# Questions at the Surface of an MmcQ-like Protein

The target is an MmcQ-like protein from Micrococcales, possibly a single domain of it: MFTIEDAMTACAAFPATELSYPFGEDTPVFKVVGKVFAVLDAEQGPGRITLKADPEDAKALVSTFAEVIPGYHMNKKHWITVALPSATVPAEDLIRDSWELVVAGLPRHQRPQG

The starting binder is a nanobody, its residues numbered sequentially along the chain: QVQLQESGGGLVQPGGSLRLSCSASGSTSKIFSMGWYRQALGKQRELVANINVFDITDYIDSVKGRFTISRDNAKNMVYLQMNSLKPEDTAVYFCNAEVRSHFWDPDPENYWGQGTQVTVSS

Computed backbone of the complex, before any changes:
């Protein structure tokens, strides 16, 4: 069972990760080198996490998992929202994929080591 | 309670350029995104371009590569640079601001400007 707390821990563990609360305490935002890769809903009860995904993967995930919808108020082609807790969605892998996609978009000299 | 003031519309020949500006005032701290919609005569209002607080943009396909949305956070301004204008871009362009009480609000409030006419005509 992958929880919102597990998601917070996973997001925080990546190199160059910055945590902030631009919308208040209930909405943690994780960035890498100033670019968002995860937005969490930690307000009440079960959580949600919005992540960047490759467009083909995003489409497949939304069609495969009931817990996954297109990223609400984000570019729906490149973002997904995952309901947590989940036992079926590979959320830890999706968090890593989001971080990697964002890093791949950075100038090479700004990319974190590793 | 957000007020939006648009400027920059006008008459231009095909292939020309215009830059639309929108300033936001009032209770602007909860604005999640700002953008431009357009409504041609006899048609429904459609999204043209949107930019959110993360600088993530979205464009309708017909304007990609020709229109660029940008924002100036210090001035609460959003801009739409419109290049290579075509007659089918003729419409009233409305500035929009989406305000949420929290990020996950399923029913956010939308505020609209009065609209500015863009006419592309030979």
């Amino acid at each position: 069972m992958f929880t919102i707390e597990d998601a917070m821990t996973a997001c925080a563990a990546f190199p160059a990760t910055e945590l902030s609360y631009p919308f208040g305490e209930d909405t943690p935002v994780f960035k890498v080198v100033g670019k968002v890769f995860a937005v969490l809903d930690a307000e009440q009860g079960p959580g949600r996490i919005t992540l960047k995904a490759d467009p083909e993967d995003a489409k497949a995930l939304v069609s495969t998992f009931a817990e996954v919808i297109p990223g609400y108020h984000m570019n729906k082609k490149h973002w997904i929202t995952v309901a947590l807790p989940s036992a079926t969605v590979p959320a830890e892998d999706l968090i890593r994929d989001s971080w990697e996609l964002v890093v791949a978009g950075l100038p090479r000299h700004q990319r974190p080591q590793g | 309670q957000v007020q939006l003031q648009e400027s920059g519309g006008g008459l231009v020949q095909p292939g020309g350029s215009l830059r639309l500006s929108c300033s936001a005032s009032g209770s602007t701290s909860k604005i999640f995104s700002m953008g431009w919609y357009r409504q041609a005569l006899g048609k429904q209002r459609e999204l043209v371009a949107n930019i959110n607080v993360f600088d993530i943009t979205d464009y309708i396909d017909s304007v990609k590569g020709r229109f660029t949305i940008s924002r100036d956070n210090a001035k609460n301004m959003v801009y739409l640079q419109m290049n290579s204008l075509k007659p089918e871009d003729t419409a009233v362009y409305f500035c929009n601001a989406e305000v949420r009480s929290h990020f996950w609000d399923p029913d956010p409030e939308n505020y609209w400007g009065q609209g500015t006419q863009v006419t592309v005509s030979s």

Every structure here, and every verdict on binding, is computed by a structure prediction model that scores the interface; nothing has been measured.

## 1. Position 33

Is Ser33→Met, in CDR1 of the binder, likely to make it stickier toward the target?

Yes, it is predicted to be stickier, and the change is carried into the working design. Ser33 has no steady contact with the target, whereas Met33 rests against the target's His73. A longer, more hydrophobic side chain probably reaches a surface that serine leaves alone. Around it, the binder's Asn52 side chain now hydrogen-bonds to the backbone of His73, and the backbone of Asp105 bonds to the target's Tyr72. In exchange, the binder's Phe32 loses its own packing against His73.

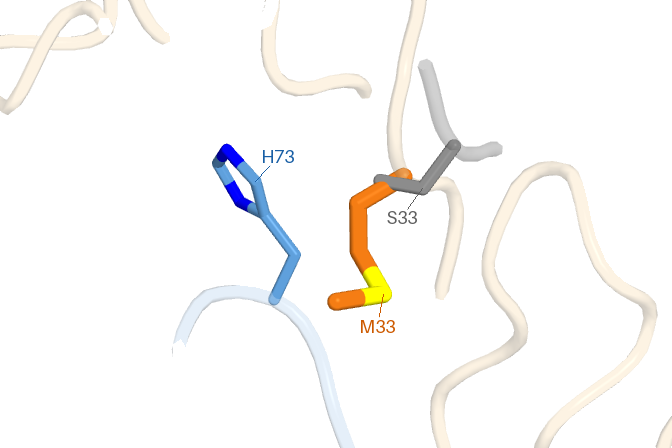
Close-up of Ser33→Met beside the target's His73, with the old side chain in gray, the new one in orange and the target in blue. Dashes in these pictures mark polar contacts in a single prediction; the discussion ignores those that don't recur across predictions.

## 2. Position 58

Were the binder to carry Asp58→Thr, in CDR2, how would it fare against the target relative to the working design?

Far worse, according to the prediction, so the working design keeps Asp58. That aspartate lies against the target's Asn75. With threonine the model no longer settles on a trustworthy placement of the binder, so there are no new contacts to compare. Threonine is uncharged and about as small, but one contact with Asn75 doesn't explain so large a drop.

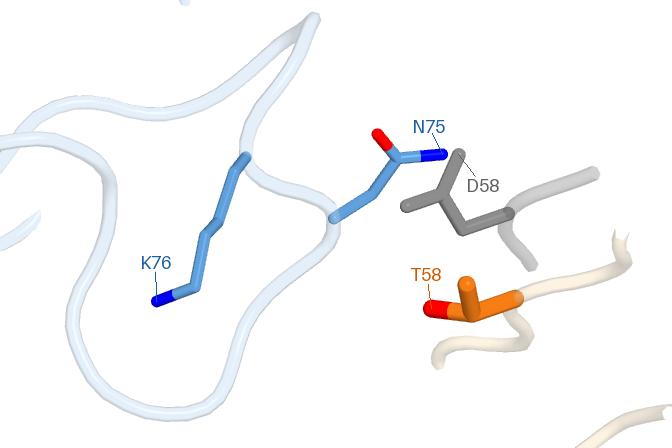
Close-up of Asp58→Thr near Asn75 and Lys76 of the target.

## 3. Positions 58 and 103

True or false: Asp58→Glu + Phe103→Pro, one change in CDR2 and one in CDR3, would cost the binder some of its predicted binding to the target.

True, and the predicted loss is large; the working design stands. Asp58 touches the target's Asn75. Phe103 does more, packing against the target's Phe23, Thr27, Val39 and His73 while its backbone hydrogen-bonds to His73. The double variant has no reliable predicted pose. Proline lacks the aromatic ring that covers those four residues, which may contribute, but the two changes arrive together and neither can be singled out.

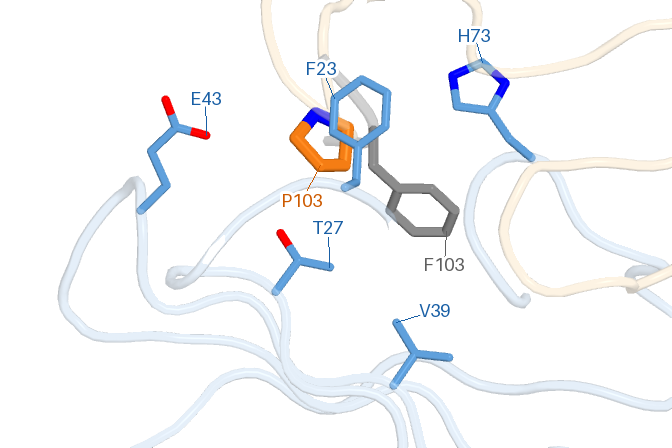
Close-up of Phe103→Pro, with Phe23, Thr27, Val39, Glu43 and His73 of the target.

## 4. Position 58 again

Can you tell me, please, whether predicted binding to the target gets worse or better with the Asp58→Gly variant?

Worse, most likely, and by a wide margin, so Asp58 stays. Glycine has no side chain to rest on the target's Asn75, and once more the model finds no placement it can trust. Losing the side chain may matter, though a single contact seems a thin explanation for losing the whole pose.

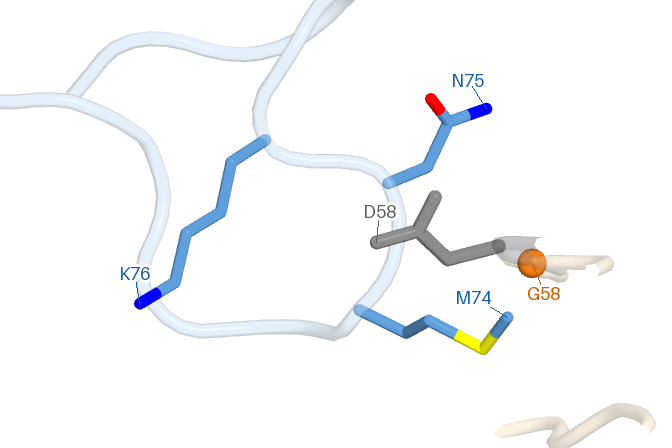
Close-up of Asp58→Gly near Met74, Asn75 and Lys76 of the target.

## 5. Position 105

How would you describe the impact of Asp105→Gly, in CDR3, on predicted binding?

Negative, most likely, and the working design is left as it is. The direct contact survives: residue 105 hydrogen-bonds to the target's Tyr72 through its backbone, and glycine still does so. What disappears is elsewhere, where the binder's Met33 no longer packs on the target's His73. Glycine makes a loop more flexible, so the effect may be an indirect one on the binder's shape.

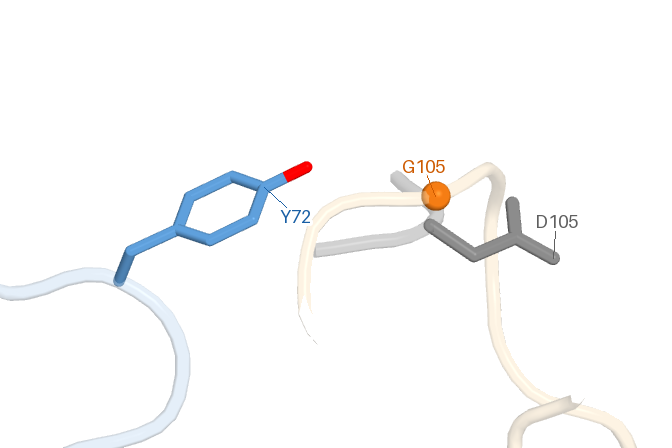
Close-up of Asp105→Gly beside the target's Tyr72.

## 6. Positions 53 and 56

Is Val53→Leu + Ile56→Leu, a pair of changes in CDR2, likely to make the binder stickier toward the target?

No, it is predicted to be less sticky, and neither change is kept. Both leucines hold the contacts of the residues they replace: position 53 on the target's Phe23, position 56 on its Met74 and Trp79. The losses fall on their neighbors. Met33 comes away from His73, Asn52 drops its hydrogen bond to the His73 backbone, and the backbone of Thr57 loses its bond to the target's Asn75. Leucine is just as greasy but differently shaped, which may disturb the loop; which of the two is responsible remains open.

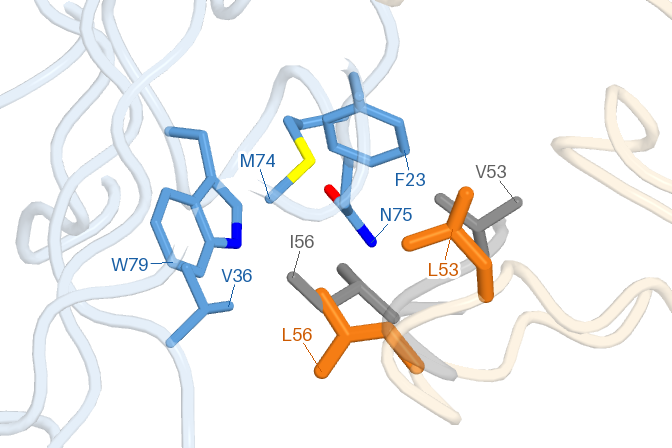
Close-up of Val53→Leu and Ile56→Leu, with Phe23, Val36, Met74, Asn75 and Trp79 of the target.

## 7. Positions 54 and 57

Were the binder to carry Phe54→Tyr + Thr57→Trp, both in CDR2, how would it fare against the target relative to the working design?

Far worse, by prediction, and the working design doesn't move. Phe54 sits among the target's Phe23, Val29, Val36, Val39 and Met74, a thoroughly hydrophobic group. Thr57 contributes a backbone hydrogen bond to the target's Asn75. With both changes the predicted pose can't be relied on. Tyrosine brings a polar hydroxyl toward a greasy site and tryptophan brings a lot of bulk, so either could be at fault.

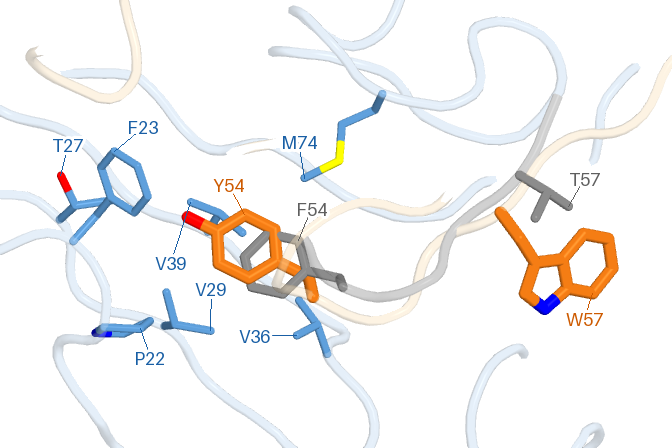
Close-up of Phe54→Tyr and Thr57→Trp, with Pro22, Phe23, Thr27, Val29, Val36, Val39 and Met74 of the target.

## 8. Position 32

True or false: Phe32→Tyr, in CDR1, would cost the binder some of its predicted binding to the target.

False; predicted binding is retained, at about the same level. With no gain to bank, the working design keeps phenylalanine. Phe32 packs against the target's Phe23, and Tyr32 does the same. The two side chains share an aromatic ring, which is probably what this contact uses, and the extra hydroxyl finds no recorded partner on the target.

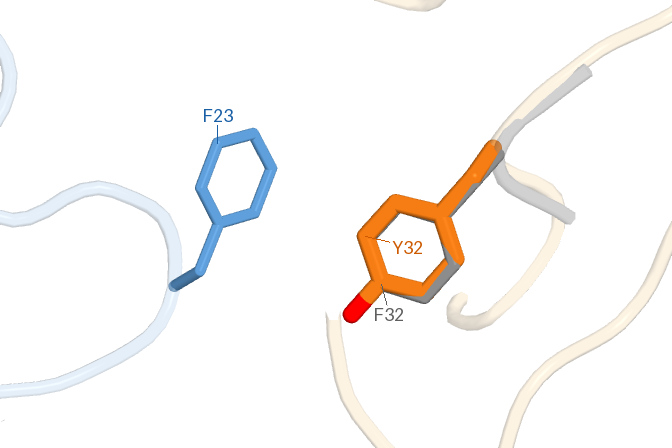
Close-up of Phe32→Tyr beside the target's Phe23.

## 9. Positions 100 and 107

Can you tell me, please, whether predicted binding to the target gets worse or better with the Arg100→Asn + Asp107→Arg variant, both changes lying in CDR3?

Better, most likely, and both changes join the working design. On paper this looks like a loss: Arg100 packs on the target's His73 and hydrogen-bonds to it, while Asn100 only grazes it. Residue 107 has no steady contact with the target before or after. But the binder's Phe32 now packs on His73 as well as Phe23. The smaller asparagine may leave more room there, though the pair can't be separated and the share due to Arg107 is unknown.

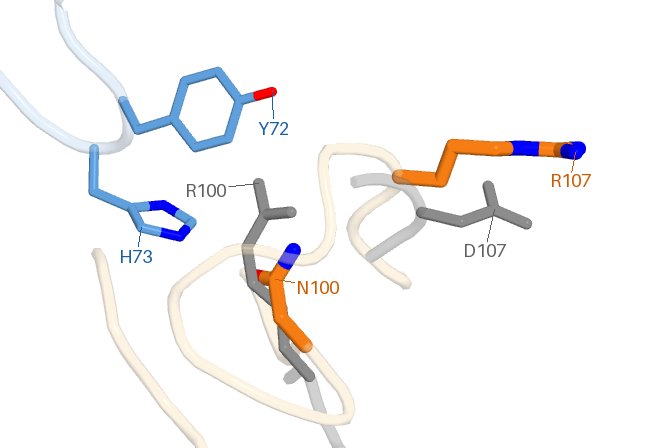
Close-up of Arg100→Asn and Asp107→Arg, with Tyr72 and His73 of the target.

## 10. Position 58, with glutamate

How would you describe the impact of Asp58→Glu, by itself, on predicted binding?

Negligible, most likely, so the working design holds on to aspartate. Asp58 and Glu58 both lie against the target's Asn75. They carry the same negative charge and differ only in length, which fits the unchanged prediction. It also suggests that glutamate here need not have been the damaging half of the earlier pairing with Phe103→Pro, although the working design has changed since then.

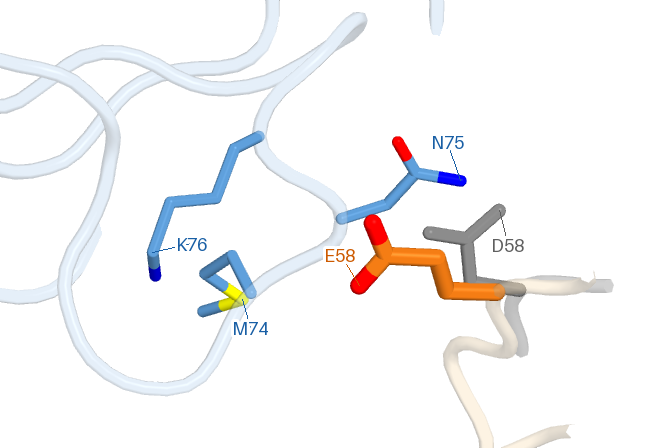
Close-up of Asp58→Glu near Met74, Asn75 and Lys76 of the target.

## 11. Position 103

Is Phe103→Tyr, in CDR3, likely to make the binder stickier toward the target?

Yes, it is predicted to be stickier, and tyrosine enters the working design. The listed contacts are identical before and after: packing on the target's Phe23, Thr27, Val39 and His73, plus a backbone hydrogen bond to His73. The aromatic ring is kept and a hydroxyl is added, but no new contact is recorded for it, so the gain goes unexplained.

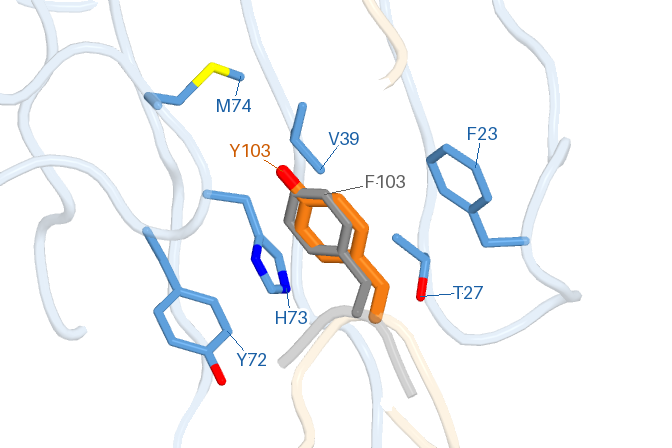
Close-up of Phe103→Tyr, with Phe23, Thr27, Val39, Tyr72, His73 and Met74 of the target.

## 12. Position 54

Were the binder to carry Phe54→Glu, in CDR2, how would it fare against the target relative to the working design?

Far worse, the model predicts, and Phe54 remains. The phenylalanine is surrounded by the target's Phe23, Val29, Val36, Val39 and Met74. Glutamate would put a negative charge among those hydrophobic side chains, with nothing greasy to offer in return. That is a likely reason why the model finds no dependable pose for this variant.

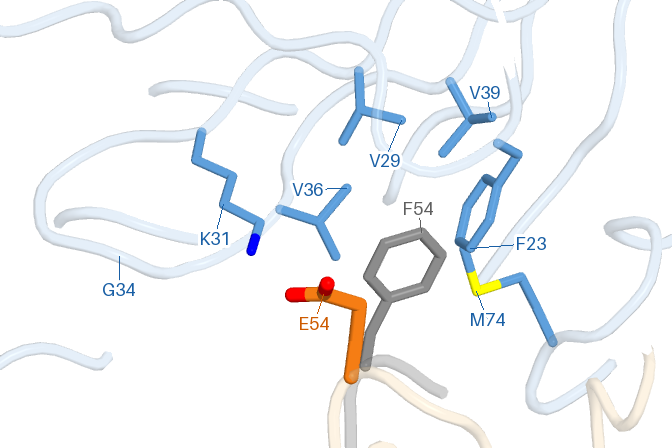
Close-up of Phe54→Glu, the variant laid onto the earlier design's pose, with Phe23, Val29, Lys31, Gly34, Val36, Val39 and Met74 of the target.

## 13. Position 100

True or false: Asn100→Trp, in CDR3, would cost the binder some of its predicted binding to the target.

True, some predicted binding is lost, and the working design keeps asparagine. Asn100 makes only light contact with the target's Tyr72 and His73. Trp100 packs properly on His73, yet the verdict is still worse. More contact at this position doesn't mean a better prediction. The large ring may crowd a spot that the binder's other residues already use, but the contacts don't show this directly.

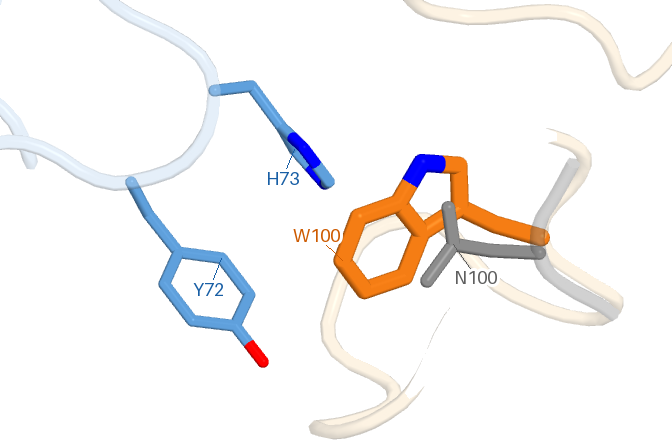
Close-up of Asn100→Trp, with Tyr72 and His73 of the target.

## 14. Positions 32 and 104

Can you tell me, please, whether predicted binding to the target gets worse or better with the Phe32→Trp + Trp104→Tyr variant, which alters CDR1 and CDR3?

Worse, most likely, and by a lot; the working design is unchanged. Trp32 keeps the packing of Phe32 on the target's Phe23 and His73. Trp104 packs on Thr27, Val39, Leu40, Asp41, Arg48, Tyr72 and Thr81 of the target, and its side chain bonds to the Leu40 backbone. Tyr104 gives up Thr27, Thr81 and that bond, though it gains hydrogen bonds to Thr50 and to the Val39 backbone. Nearby, the binder's Glu98 gains a bond to His73, while Tyr103 loses Phe23. The smaller ring at 104 probably covers less, but the pairing leaves the blame shared.

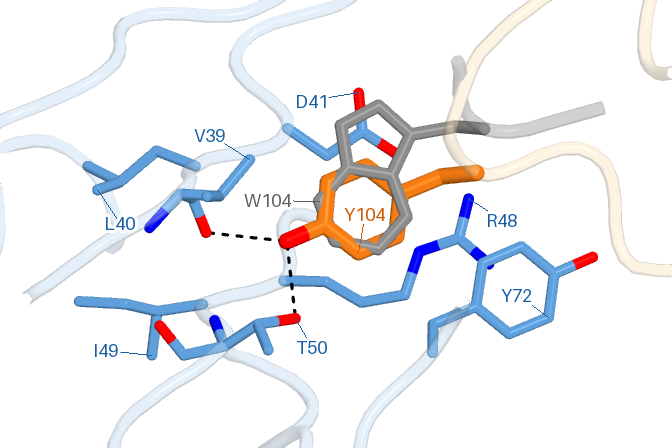
Close-up of Trp104→Tyr, with Val39, Leu40, Asp41, Arg48, Ile49, Thr50 and Tyr72 of the target.

## 15. Position 32, with serine

How would you describe the impact of Phe32→Ser, in CDR1, on predicted binding?

Negative, most likely, and strongly so, which leaves Phe32 in place. Phenylalanine packs on both Phe23 and His73 of the target; serine keeps only the contact with His73. Serine is small and polar, with no ring to set against Phe23, and that is the likely source of the loss. Tyrosine, which keeps the ring, held level at this same position.

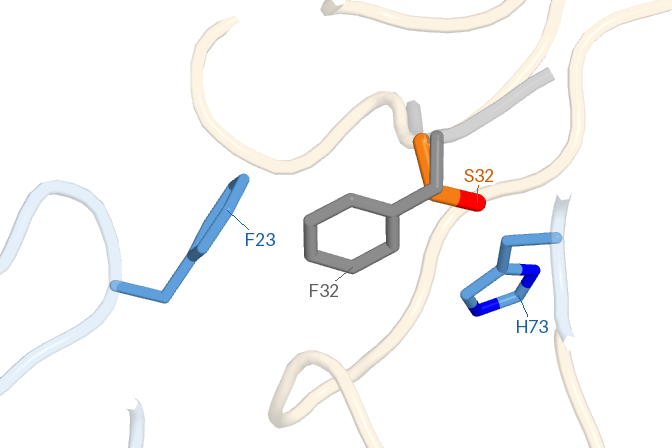
Close-up of Phe32→Ser, with Phe23 and His73 of the target.

## 16. Positions 58 and 110

Is Asp58→Thr + Asn110→His, in CDR2 and CDR3, likely to make the binder stickier toward the target?

No, its stickiness is predicted to be about the same, and the working design stays put. Asp58 packs on the target's Asn75, while Thr58 makes only faint contact with Met74 and Asn75. Residue 110 has no steady contact in either form. The same threonine cost the earlier working design its pose, so its effect seems to depend on the rest of the binder, and the contacts don't say how.

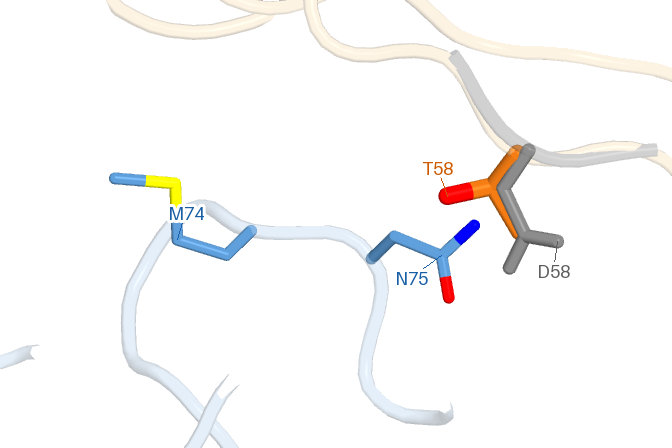
Close-up of Asp58→Thr, with Met74 and Asn75 of the target.

## 17. Positions 100 and 103

Were the binder to carry Asn100→Gly + Tyr103→Leu, both in CDR3, how would it fare against the target relative to the working design?

Far worse, as predicted, so both residues stay. Gly100 gives up the light touch of Asn100 on Tyr72 and His73. Leu103 keeps the backbone bond to His73 but loses all the packing of Tyr103 on Phe23, Thr27, Val39 and His73. Phe32 also leaves Phe23, Phe54 leaves Val36, and the Thr57 backbone bond to Asn75 goes. New contacts from Met33 to Met74, Ile56 to Val36 and Asp58 to Asn75 don't make up for it. The missing aromatic ring is a likely factor, but this pair alone can't prove it.

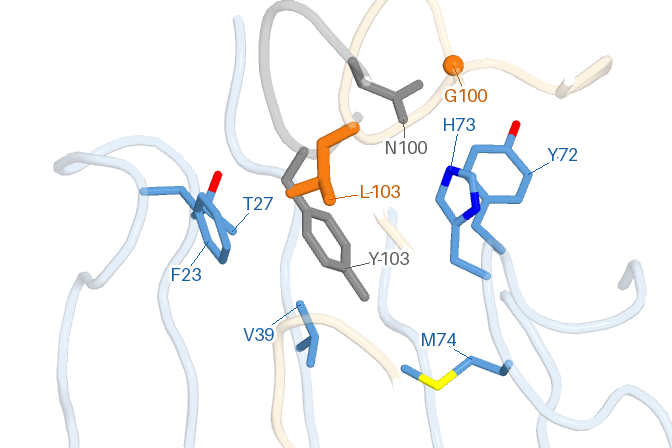
Close-up of Asn100→Gly and Tyr103→Leu, with Phe23, Thr27, Val39, Tyr72, His73 and Met74 of the target.

## 18. Position 110

True or false: Asn110→His, in CDR3, would cost the binder some of its predicted binding to the target.

False; predicted binding is retained at about the same level, and the working design keeps asparagine. Neither Asn110 nor His110 has a steady contact with the target. A residue that stays clear of the partner can often be exchanged with little effect, and that seems to be the case here.

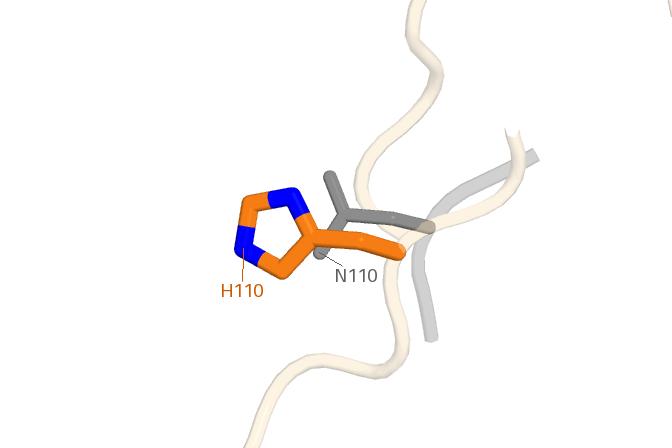
Close-up of Asn110→His, where no target residue is close enough to be drawn.

## 19. Position 103, with leucine

Can you tell me, please, whether predicted binding to the target gets worse or better with the Tyr103→Leu variant on its own?

Worse, most likely, and again by a large margin; Tyr103 stays. Leu103 retains the backbone bond to His73 but none of the packing on Phe23, Thr27, Val39 and His73. Leucine is hydrophobic, so greasiness alone is evidently not enough, and the aromatic ring is probably what counts. Trp104 also loses its bond to the Leu40 backbone, and Thr57 its backbone bond to Asn75, while Asp58 gains one to Asn75. This change is enough for a large predicted loss without any help from position 100.

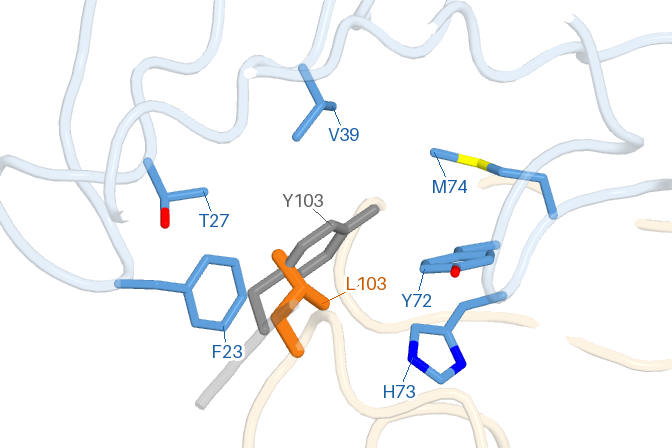
Close-up of Tyr103→Leu, with Phe23, Thr27, Val39, Tyr72, His73 and Met74 of the target.

## What does this target want from a binder?

The working design is now the overall best, predicted to be far better than the start, and it carries Ser33→Met, Arg100→Asn, Phe103→Tyr and Asp107→Arg: QVQLQESGGGLVQPGGSLRLSCSASGSTSKIFMMGWYRQALGKQRELVANINVFDITDYIDSVKGRFTISRDNAKNMVYLQMNSLKPEDTAVYFCNAEVNSHYWDPRPENYWGQGTQVTVSS

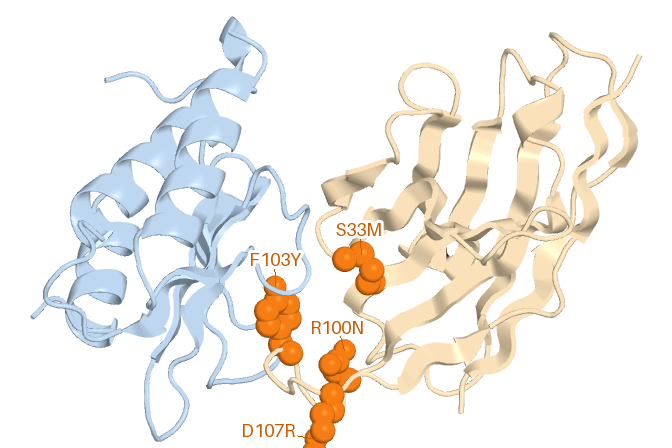
The whole final complex, with the target in pale blue, the binder in pale orange and the side chains that differ from the start as orange spheres.

The predictions favor aromatic side chains against the target's hydrophobic patch around Phe23, Val39 and Met74. Position 103 wants a ring, with tyrosine ahead of phenylalanine and leucine far behind. Position 32 accepts phenylalanine or tyrosine but not serine. Position 54 favors phenylalanine and rejects a charge; tyrosine there was seen only alongside another change. Trp104 covers the most target residues, and its one replacement, also paired, fared badly.

Around His73, the predictions favor methionine at 33 and a modest asparagine at 100, where tryptophan does worse. The gain over arginine at 100 came together with the change at 107, so its cause stays uncertain.

Elsewhere in CDR2, valine at 53 and isoleucine at 56 are favored over a pair of leucines. At 58 an acidic residue is the safer choice: glutamate matches aspartate, glycine failed, and threonine failed in one background but held level in another. Asp105 is better kept than turned into glycine, while position 110 looks free to vary.

What to avoid, then, is charge at position 54, the loss of a ring at 32 or 103, and the assumption that more contact always means a better prediction.